The starting design was a 122-residue nanobody (VHH) set against the N terminus of a type I restriction enzyme R protein (HSDR_N) from an uncultured bacterium. All structures and binding effects described here were predicted, and none was measured.

Target sequence: MPSWVRQHFVHFLLAHKGYPQALMANEVQVQLNGTKKRCDTVLYRRDLTARMIVEYKAPEIEITQKVFDQITRYNMVLKVDYLIVSNGLQHYCCRIDYEHNSYTFLQDIPEYQNL

Starting nanobody: EVQLVESGGGLVQPGRSLTLSCAASGFSIINYIAGWYRQAPGKQRELVAAINYDGTYYADSVKGRFTISRDNAKNSIYLQMNSLRPEDTALYYCALRDTSGLSGPLGGYIYWGQGTQVTVSS

Modelled complex:
Amino acid sequence: MPSWVRQHFVHFLLAHKGYPQALMANEVQVQLNGTKKRCDTVLYRRDLTARMIVEYKAPEIEITQKVFDQITRYNMVLKVDYLIVSNGLQHYCCRIDYEHNSYTFLQDIPEYQNL
Amino acid sequence: EVQLVESGGGLVQPGRSLTLSCAASGFSIINYIAGWYRQAPGKQRELVAAINYDGTYYADSVKGRFTISRDNAKNSIYLQMNSLRPEDTALYYCALRDTSGLSGPLGGYIYWGQGTQVTVSS
């Protein structure tokens, strides 16, 4: 994944959606159920609980429904409410429903004040 | 064992300044999101300011008056509070969110101090 993908998307969140850089962390490792996972970007609420994960892909990787399903399933064990997948050219956001083991695509990335 | 100790609270007149300090022990703060929170009686605890390696955040009610900073050598976080108002009266807490990918939920735990009282009154 080229570094410009993350830099540009983080800037978009900050400048256009009001996400504070001080409440983000990059390359966050988690050990869960005996396995290590790495999240590309984690966004935290003002109470410092994790609310959203962003996963990045190289620009040449098309984000298909199948790719999105795989990334979502991989991250559902982390219990965040929102997931974004971006390759710098395509950006998709969903809200995760843990009660029904499902997710719903959002038409737009939510403003930070609404997270 | 991680420990956070706040200091610097007190009684001050409106318009005056205070500096709060939060000394951390048992770990390095460099890979943490650090925050100052406040809670007035009967109100929810609110994030006043936060700092990480890349930037800062301020609640709208304190922008331009409060400044968060950190000193990695002293393993400490500070809140400079200027032009204090009676509505700033609260118990102020330091909090640290581990983002280093160590054990715990989503890259670590949140650690809280005991709080230091700030009272702004004539």

Numbering runs sequentially along each chain, without an antibody scheme. In CDR2, N52 hydrogen-bonded to the backbone of target Q21, A22 and M24, with D54 and Y57 alongside. Binder I33, R97, T99 and I110 covered a patch around target Y44 and L48, while L106 of CDR3 reached target V30, A50 and L78. The framework also took part: Y37 hydrogen-bonded to the backbone of target R46, and L47 lay against target L23 and R46. This design served as the first reference.

Design 1 made the change R97S in CDR3, where the arginine rested against target Y44 and L48. Predicted affinity was far lower, and the variant could not be placed on the target reliably. Serine was probably too short to cover the aromatic and aliphatic surface that the long arginine side chain had spanned.

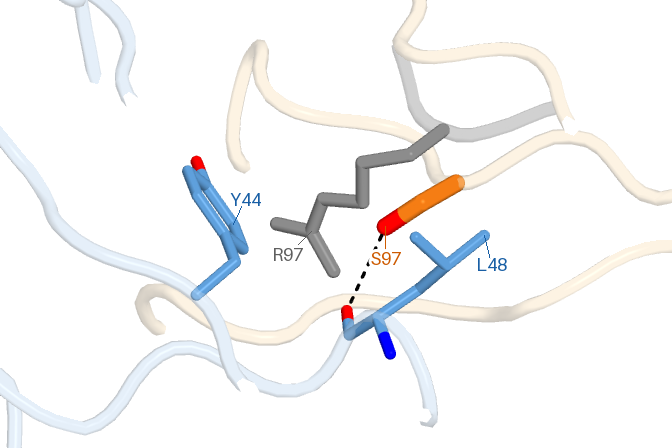
R97S beside target Y44 and L48, with the old side chain in gray, the new one in orange and target residues in blue. In every panel, a dashed line is a polar contact in that particular model; a bond that most other predictions lack is treated as absent in the text.

Design 2 combined I33F in CDR1 with D54R in CDR2. I33 had sat among target L23, Y44 and L48, and D54 against target Q21. The pair was predicted to be strongly deleterious, and no dependable binding mode emerged. Phenylalanine may have crowded a site that fitted isoleucine, or the charge reversal may have disturbed CDR2, but the effects could not be separated.

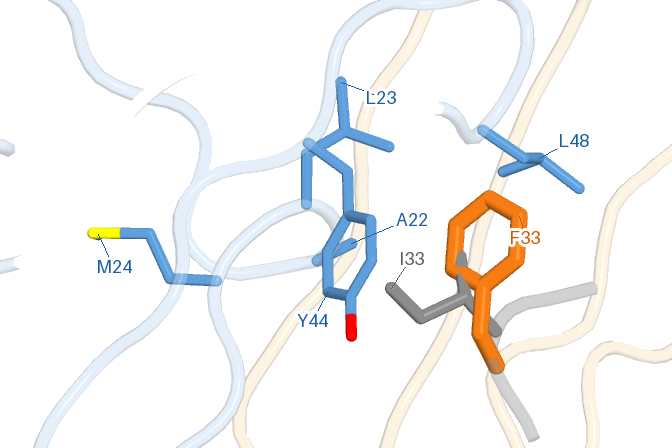
I33F with target A22, L23, M24, Y44 and L48.

Design 3 carried G101I and L106P, both in CDR3. G101 had only grazed target Q29, whereas L106 contacted target V30, A50 and L78. The predicted effect was positive, and this design became the reference. Neither new residue held a steady target contact, but binder L102 now settled against target V30, V42 and L78, while binder L47 lost contact with target L23. Removing a glycine and adding a proline both restrict a backbone, so the pair may have reshaped the loop and let L102 take over the hydrophobic patch.

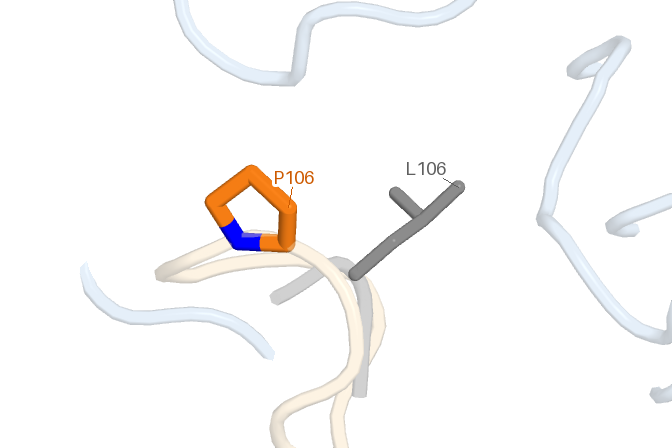
L106P, with the old binder laid onto the new pose and no target residue near enough to draw.

Design 4 introduced I51L at a CDR2 position in marginal contact with target A22. The change was predicted to be neutral and was not kept. Leucine was just as peripheral, so exchanging these similar side chains probably altered little at the interface.

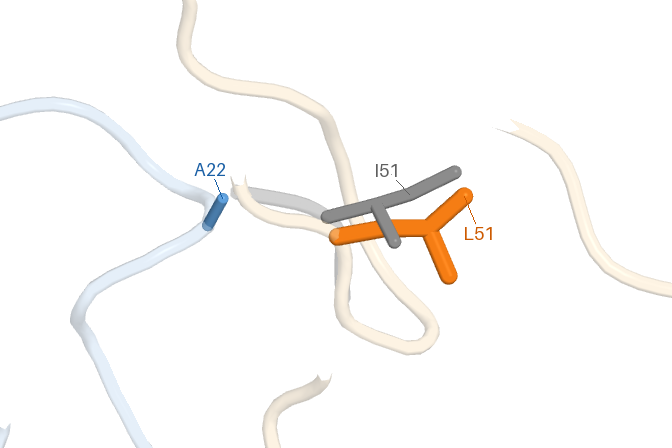
I51L near target A22.

Design 5 paired N52S with L102F. N52 had hydrogen-bonded to the backbone of target Q21, A22 and M24, and L102 lay on target V30, V42 and L78. Predicted affinity was lower than for the reference. Serine retained only the bond to A22. Phenylalanine extended its contacts to target C39, A50, I53 and V80, and the backbone of binder T99 gained a hydrogen bond to target Y44. Either the lost polar contacts or strain from the larger ring could have outweighed these additions.

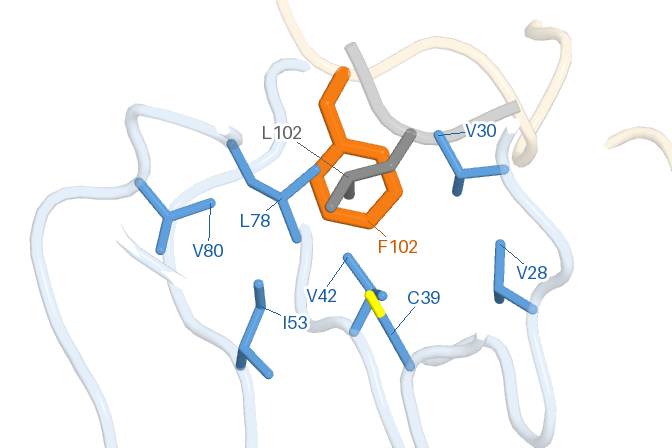
L102F among target V28, V30, C39, V42, I53, L78 and V80.

Design 6 brought in D54G and S103G. D54 had leaned on target Q21, and S103 brushed target L78. Predicted affinity was essentially unchanged, and the reference stood. Each glycine made only faint contact with the same neighbor, suggesting that neither original side chain contributed much in this pose.

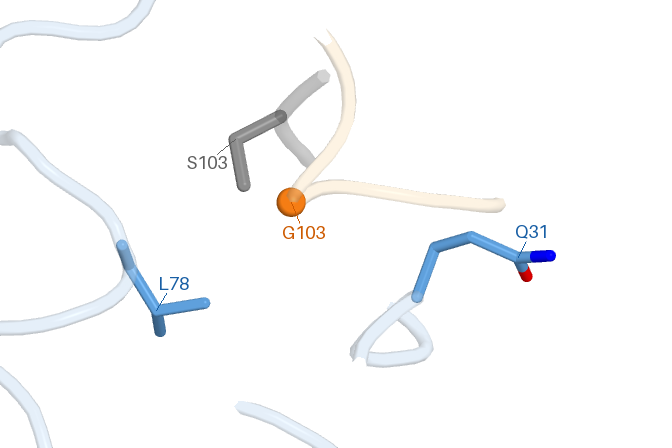
S103G with target Q31 and L78.

Design 7 made the single change S103F, at the serine lying just within reach of target L78. It was computed to be neutral and was not carried forward. The ring made fuller contact with L78, but this extra hydrophobic contact apparently offered no net gain.

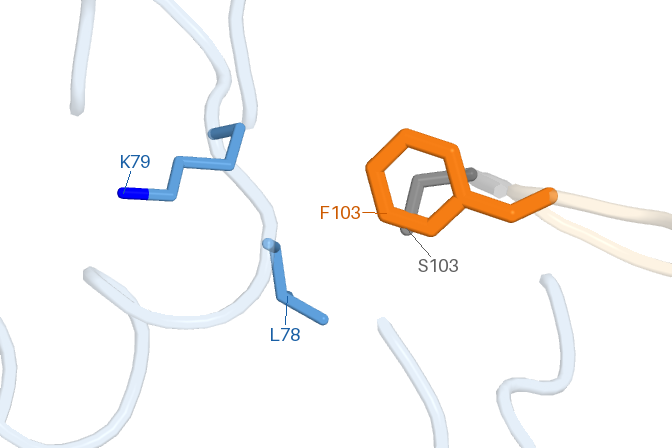
S103F beside target L78 and K79.

Design 8 introduced S100Y in CDR3, where the serine skimmed target V28 and Q29. The change was computed to be unfavorable. Tyrosine ran loosely along target V28, Q29, V30 and Q31 without seating firmly. Its bulk may have hindered the approach of CDR3, although the contacts gave no clear explanation.

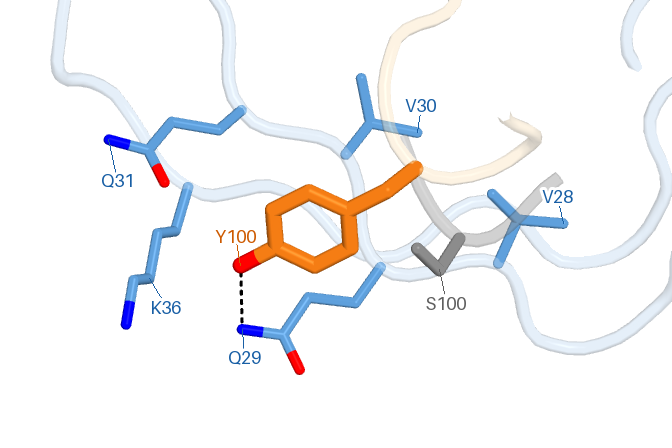
S100Y with target V28, Q29, V30, Q31 and K36.

Design 9 combined N52F and L102M, replacing the asparagine bonded to the target backbone around A22 and the leucine on target V30, V42 and L78. The predicted effect was strongly negative, and the complex was too uncertain for contacts to be assigned. Phenylalanine cannot make the side-chain hydrogen bonds of asparagine, which was a plausible cause, though a cost from methionine could not be excluded.

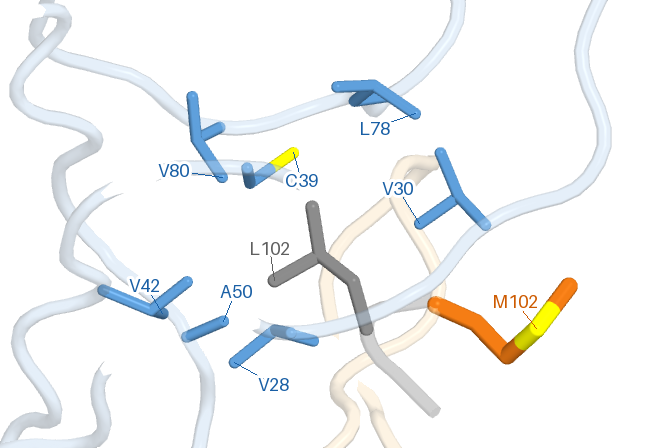
L102M, with the variant laid onto the earlier pose among target V28, V30, C39, V42, A50, L78 and V80.

Design 10 carried N52V alone, removing the amide that bonded to the backbone of target Q21, A22 and M24. Predicted affinity was far lower, with no reliable placement on the target. Valine is close to asparagine in size but branched and nonpolar, so it probably left those backbone groups without a partner. This reading also fitted the milder loss in the design with serine, which could still hydrogen-bond, and the severe loss in the one with phenylalanine.

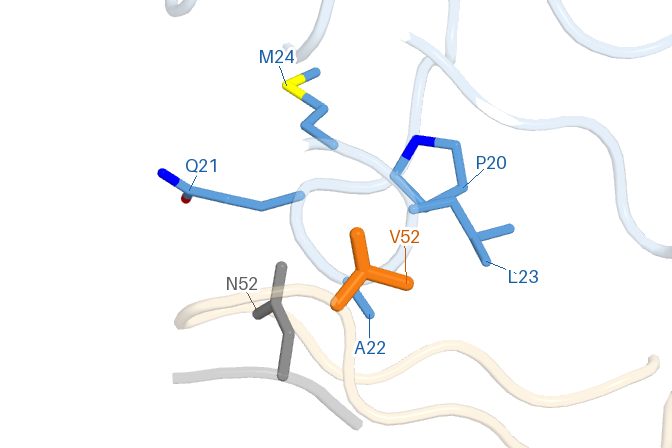
N52V, with the variant laid onto the earlier pose beside target P20, Q21, A22, L23 and M24.

Design 11 introduced G55E at a CDR2 glycine that scarcely reached target A22. The change was predicted to be neutral, and the reference was retained. Glutamate lay against target Q21 and A22, but binder N52 lost its bonds to their backbone and binder D54 lost contact with Q21. The gains and losses may have roughly cancelled.

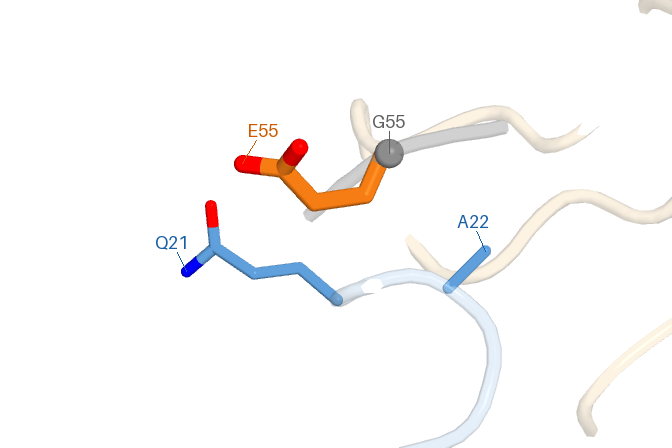
G55E beside target Q21 and A22.

Design 12 paired T56Y with R97Y. T56 had been in slight contact with target A22, while R97 rested on target Y44 and L48 and, in this reference, hydrogen-bonded to the L48 backbone. The pair was computed to be highly unfavorable, and no trustworthy pose was obtained. Together with R97S, this suggested that position 97 depended on the flexible reach and polar tip of arginine, although T56Y may have contributed.

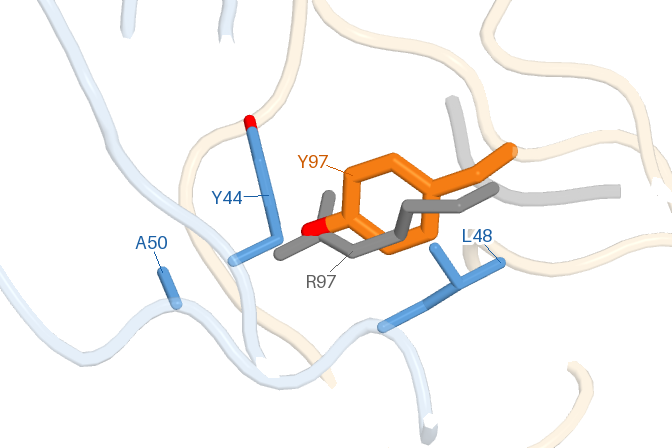
R97Y with target Y44, L48 and A50.

Design 13 made the change G55Y, at the glycine on the fringe of target A22. It was predicted to be beneficial, and the design became the reference. Tyrosine covered target Q21 and A22 and hydrogen-bonded to Q21. As with glutamate, binder N52 lost its bonds to Q21 and A22, and binder D54 its contact with Q21. In CDR3, however, S100 and L102 gained backbone-to-backbone hydrogen bonds with target Q29, and I101 met target Q31. The tyrosine's own hydrogen bond and this closer pairing of CDR3 may explain why it fared better than glutamate.

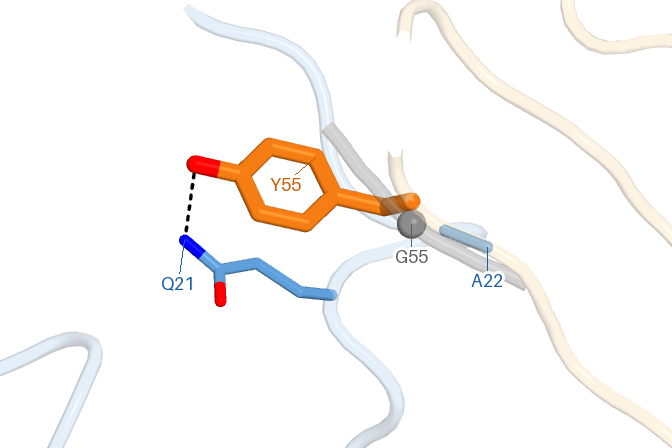
G55Y beside target Q21 and A22.

Design 14 introduced G104P in CDR3, where the glycine lightly touched target L78 and K79. Predicted affinity was higher, and the change was added to the reference. Proline nestled against target L32, L78 and K79. Binder P106 also gained contact with target A50 and K79, and binder Y109 hydrogen-bonded to target Q31. The proline ring likely supplied nonpolar surface for the target leucines while steadying the loop in a suitable shape.

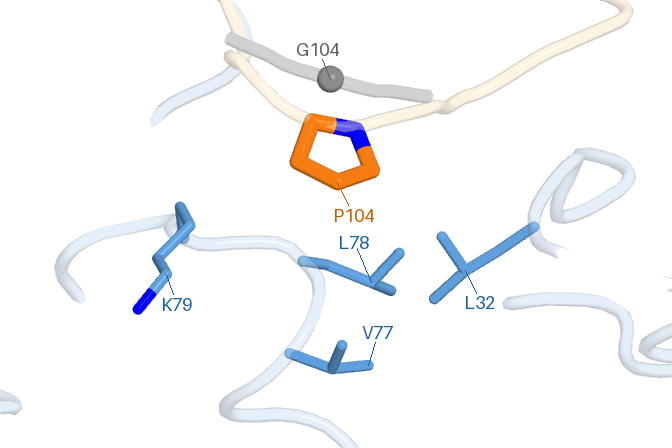
G104P with target L32, V77, L78 and K79.

Design 15 carried S103N. In the current reference, S103 lay against target Q31 and hydrogen-bonded to its backbone. The predicted effect was negative. Asparagine kept those contacts, but binder L102 lost a backbone-to-backbone bond with Q31 while gaining contact with target V30, V42 and L78, and binder P104 came away from target L78 and K79. The larger side chain seemed to shift the loop. Glycine and phenylalanine had been tolerated here, perhaps because the serine had not yet engaged Q31 in that earlier reference.

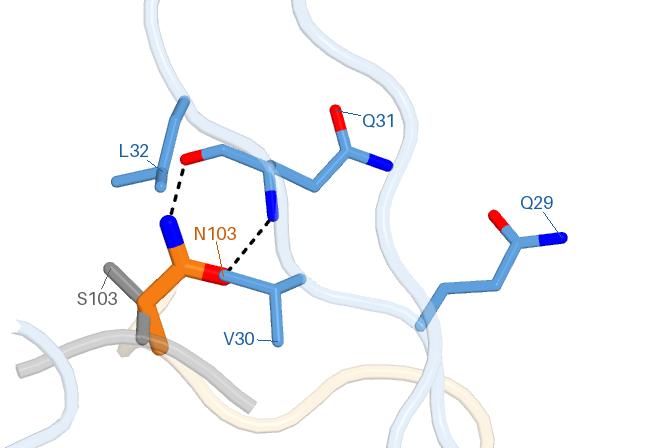
S103N with target Q29, V30, Q31 and L32.

Design 16 made the change I110V in CDR3, where isoleucine contacted target L48 and T49. Predicted affinity stayed about the same, and the change was not kept. Valine still met L48 but no longer reached T49, suggesting that the latter contact mattered little.

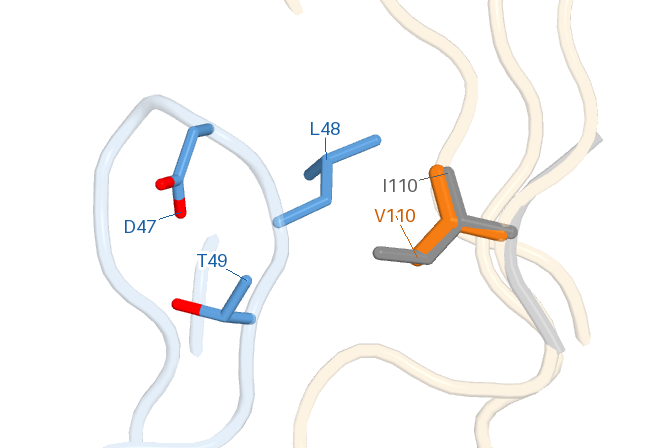
I110V beside target D47, L48 and T49.

The best design overall was design 14, which carried G55Y, G101I, G104P and L106P. Its predicted affinity was far higher than that of the start, and its interface was modelled with confidence.

Final nanobody: EVQLVESGGGLVQPGRSLTLSCAASGFSIINYIAGWYRQAPGKQRELVAAINYDYTYYADSVKGRFTISRDNAKNSIYLQMNSLRPEDTALYYCALRDTSILSPPPGGYIYWGQGTQVTVSS

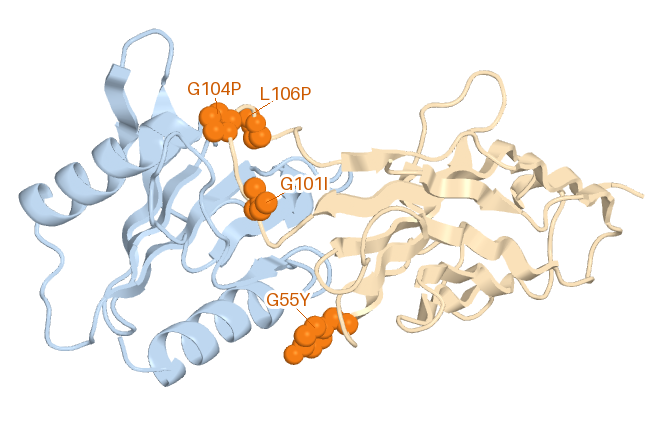
The whole final complex, with the target in pale blue, the binder in pale orange and the side chains that differ from the start as orange spheres.

Taken together, the predictions favored a binder that engaged three parts of this target. At the target segment from Q21 to M24, they favored asparagine at binder position 52, whose bond to the M24 backbone persisted in the final design, and tyrosine at 55, offering both a ring and a hydrogen bond. Around target Y44 and L48, they favored the long arginine at 97, flanked by binder I33, Y37, T99 and an aliphatic residue at 110, where isoleucine and valine served about equally. Between target Q29 to L32 and target L78 and K79, they favored a CDR3 with I101, L102 and prolines at 104 and 106, pairing its backbone with the target's and keeping small serines at 100 and 103.

The predictions argued against a nonpolar residue at binder position 52, a shortened side chain at 97, tyrosine at 100, and asparagine at 103 once the loop had paired with target Q31. I33F, D54R, T56Y, R97Y and the replacements of L102 appeared only in unfavorable pairs, so each remained suspect without being individually implicated. Extra side-chain contact alone did not reliably raise predicted affinity, and every gain came with a change in how CDR3 met the target.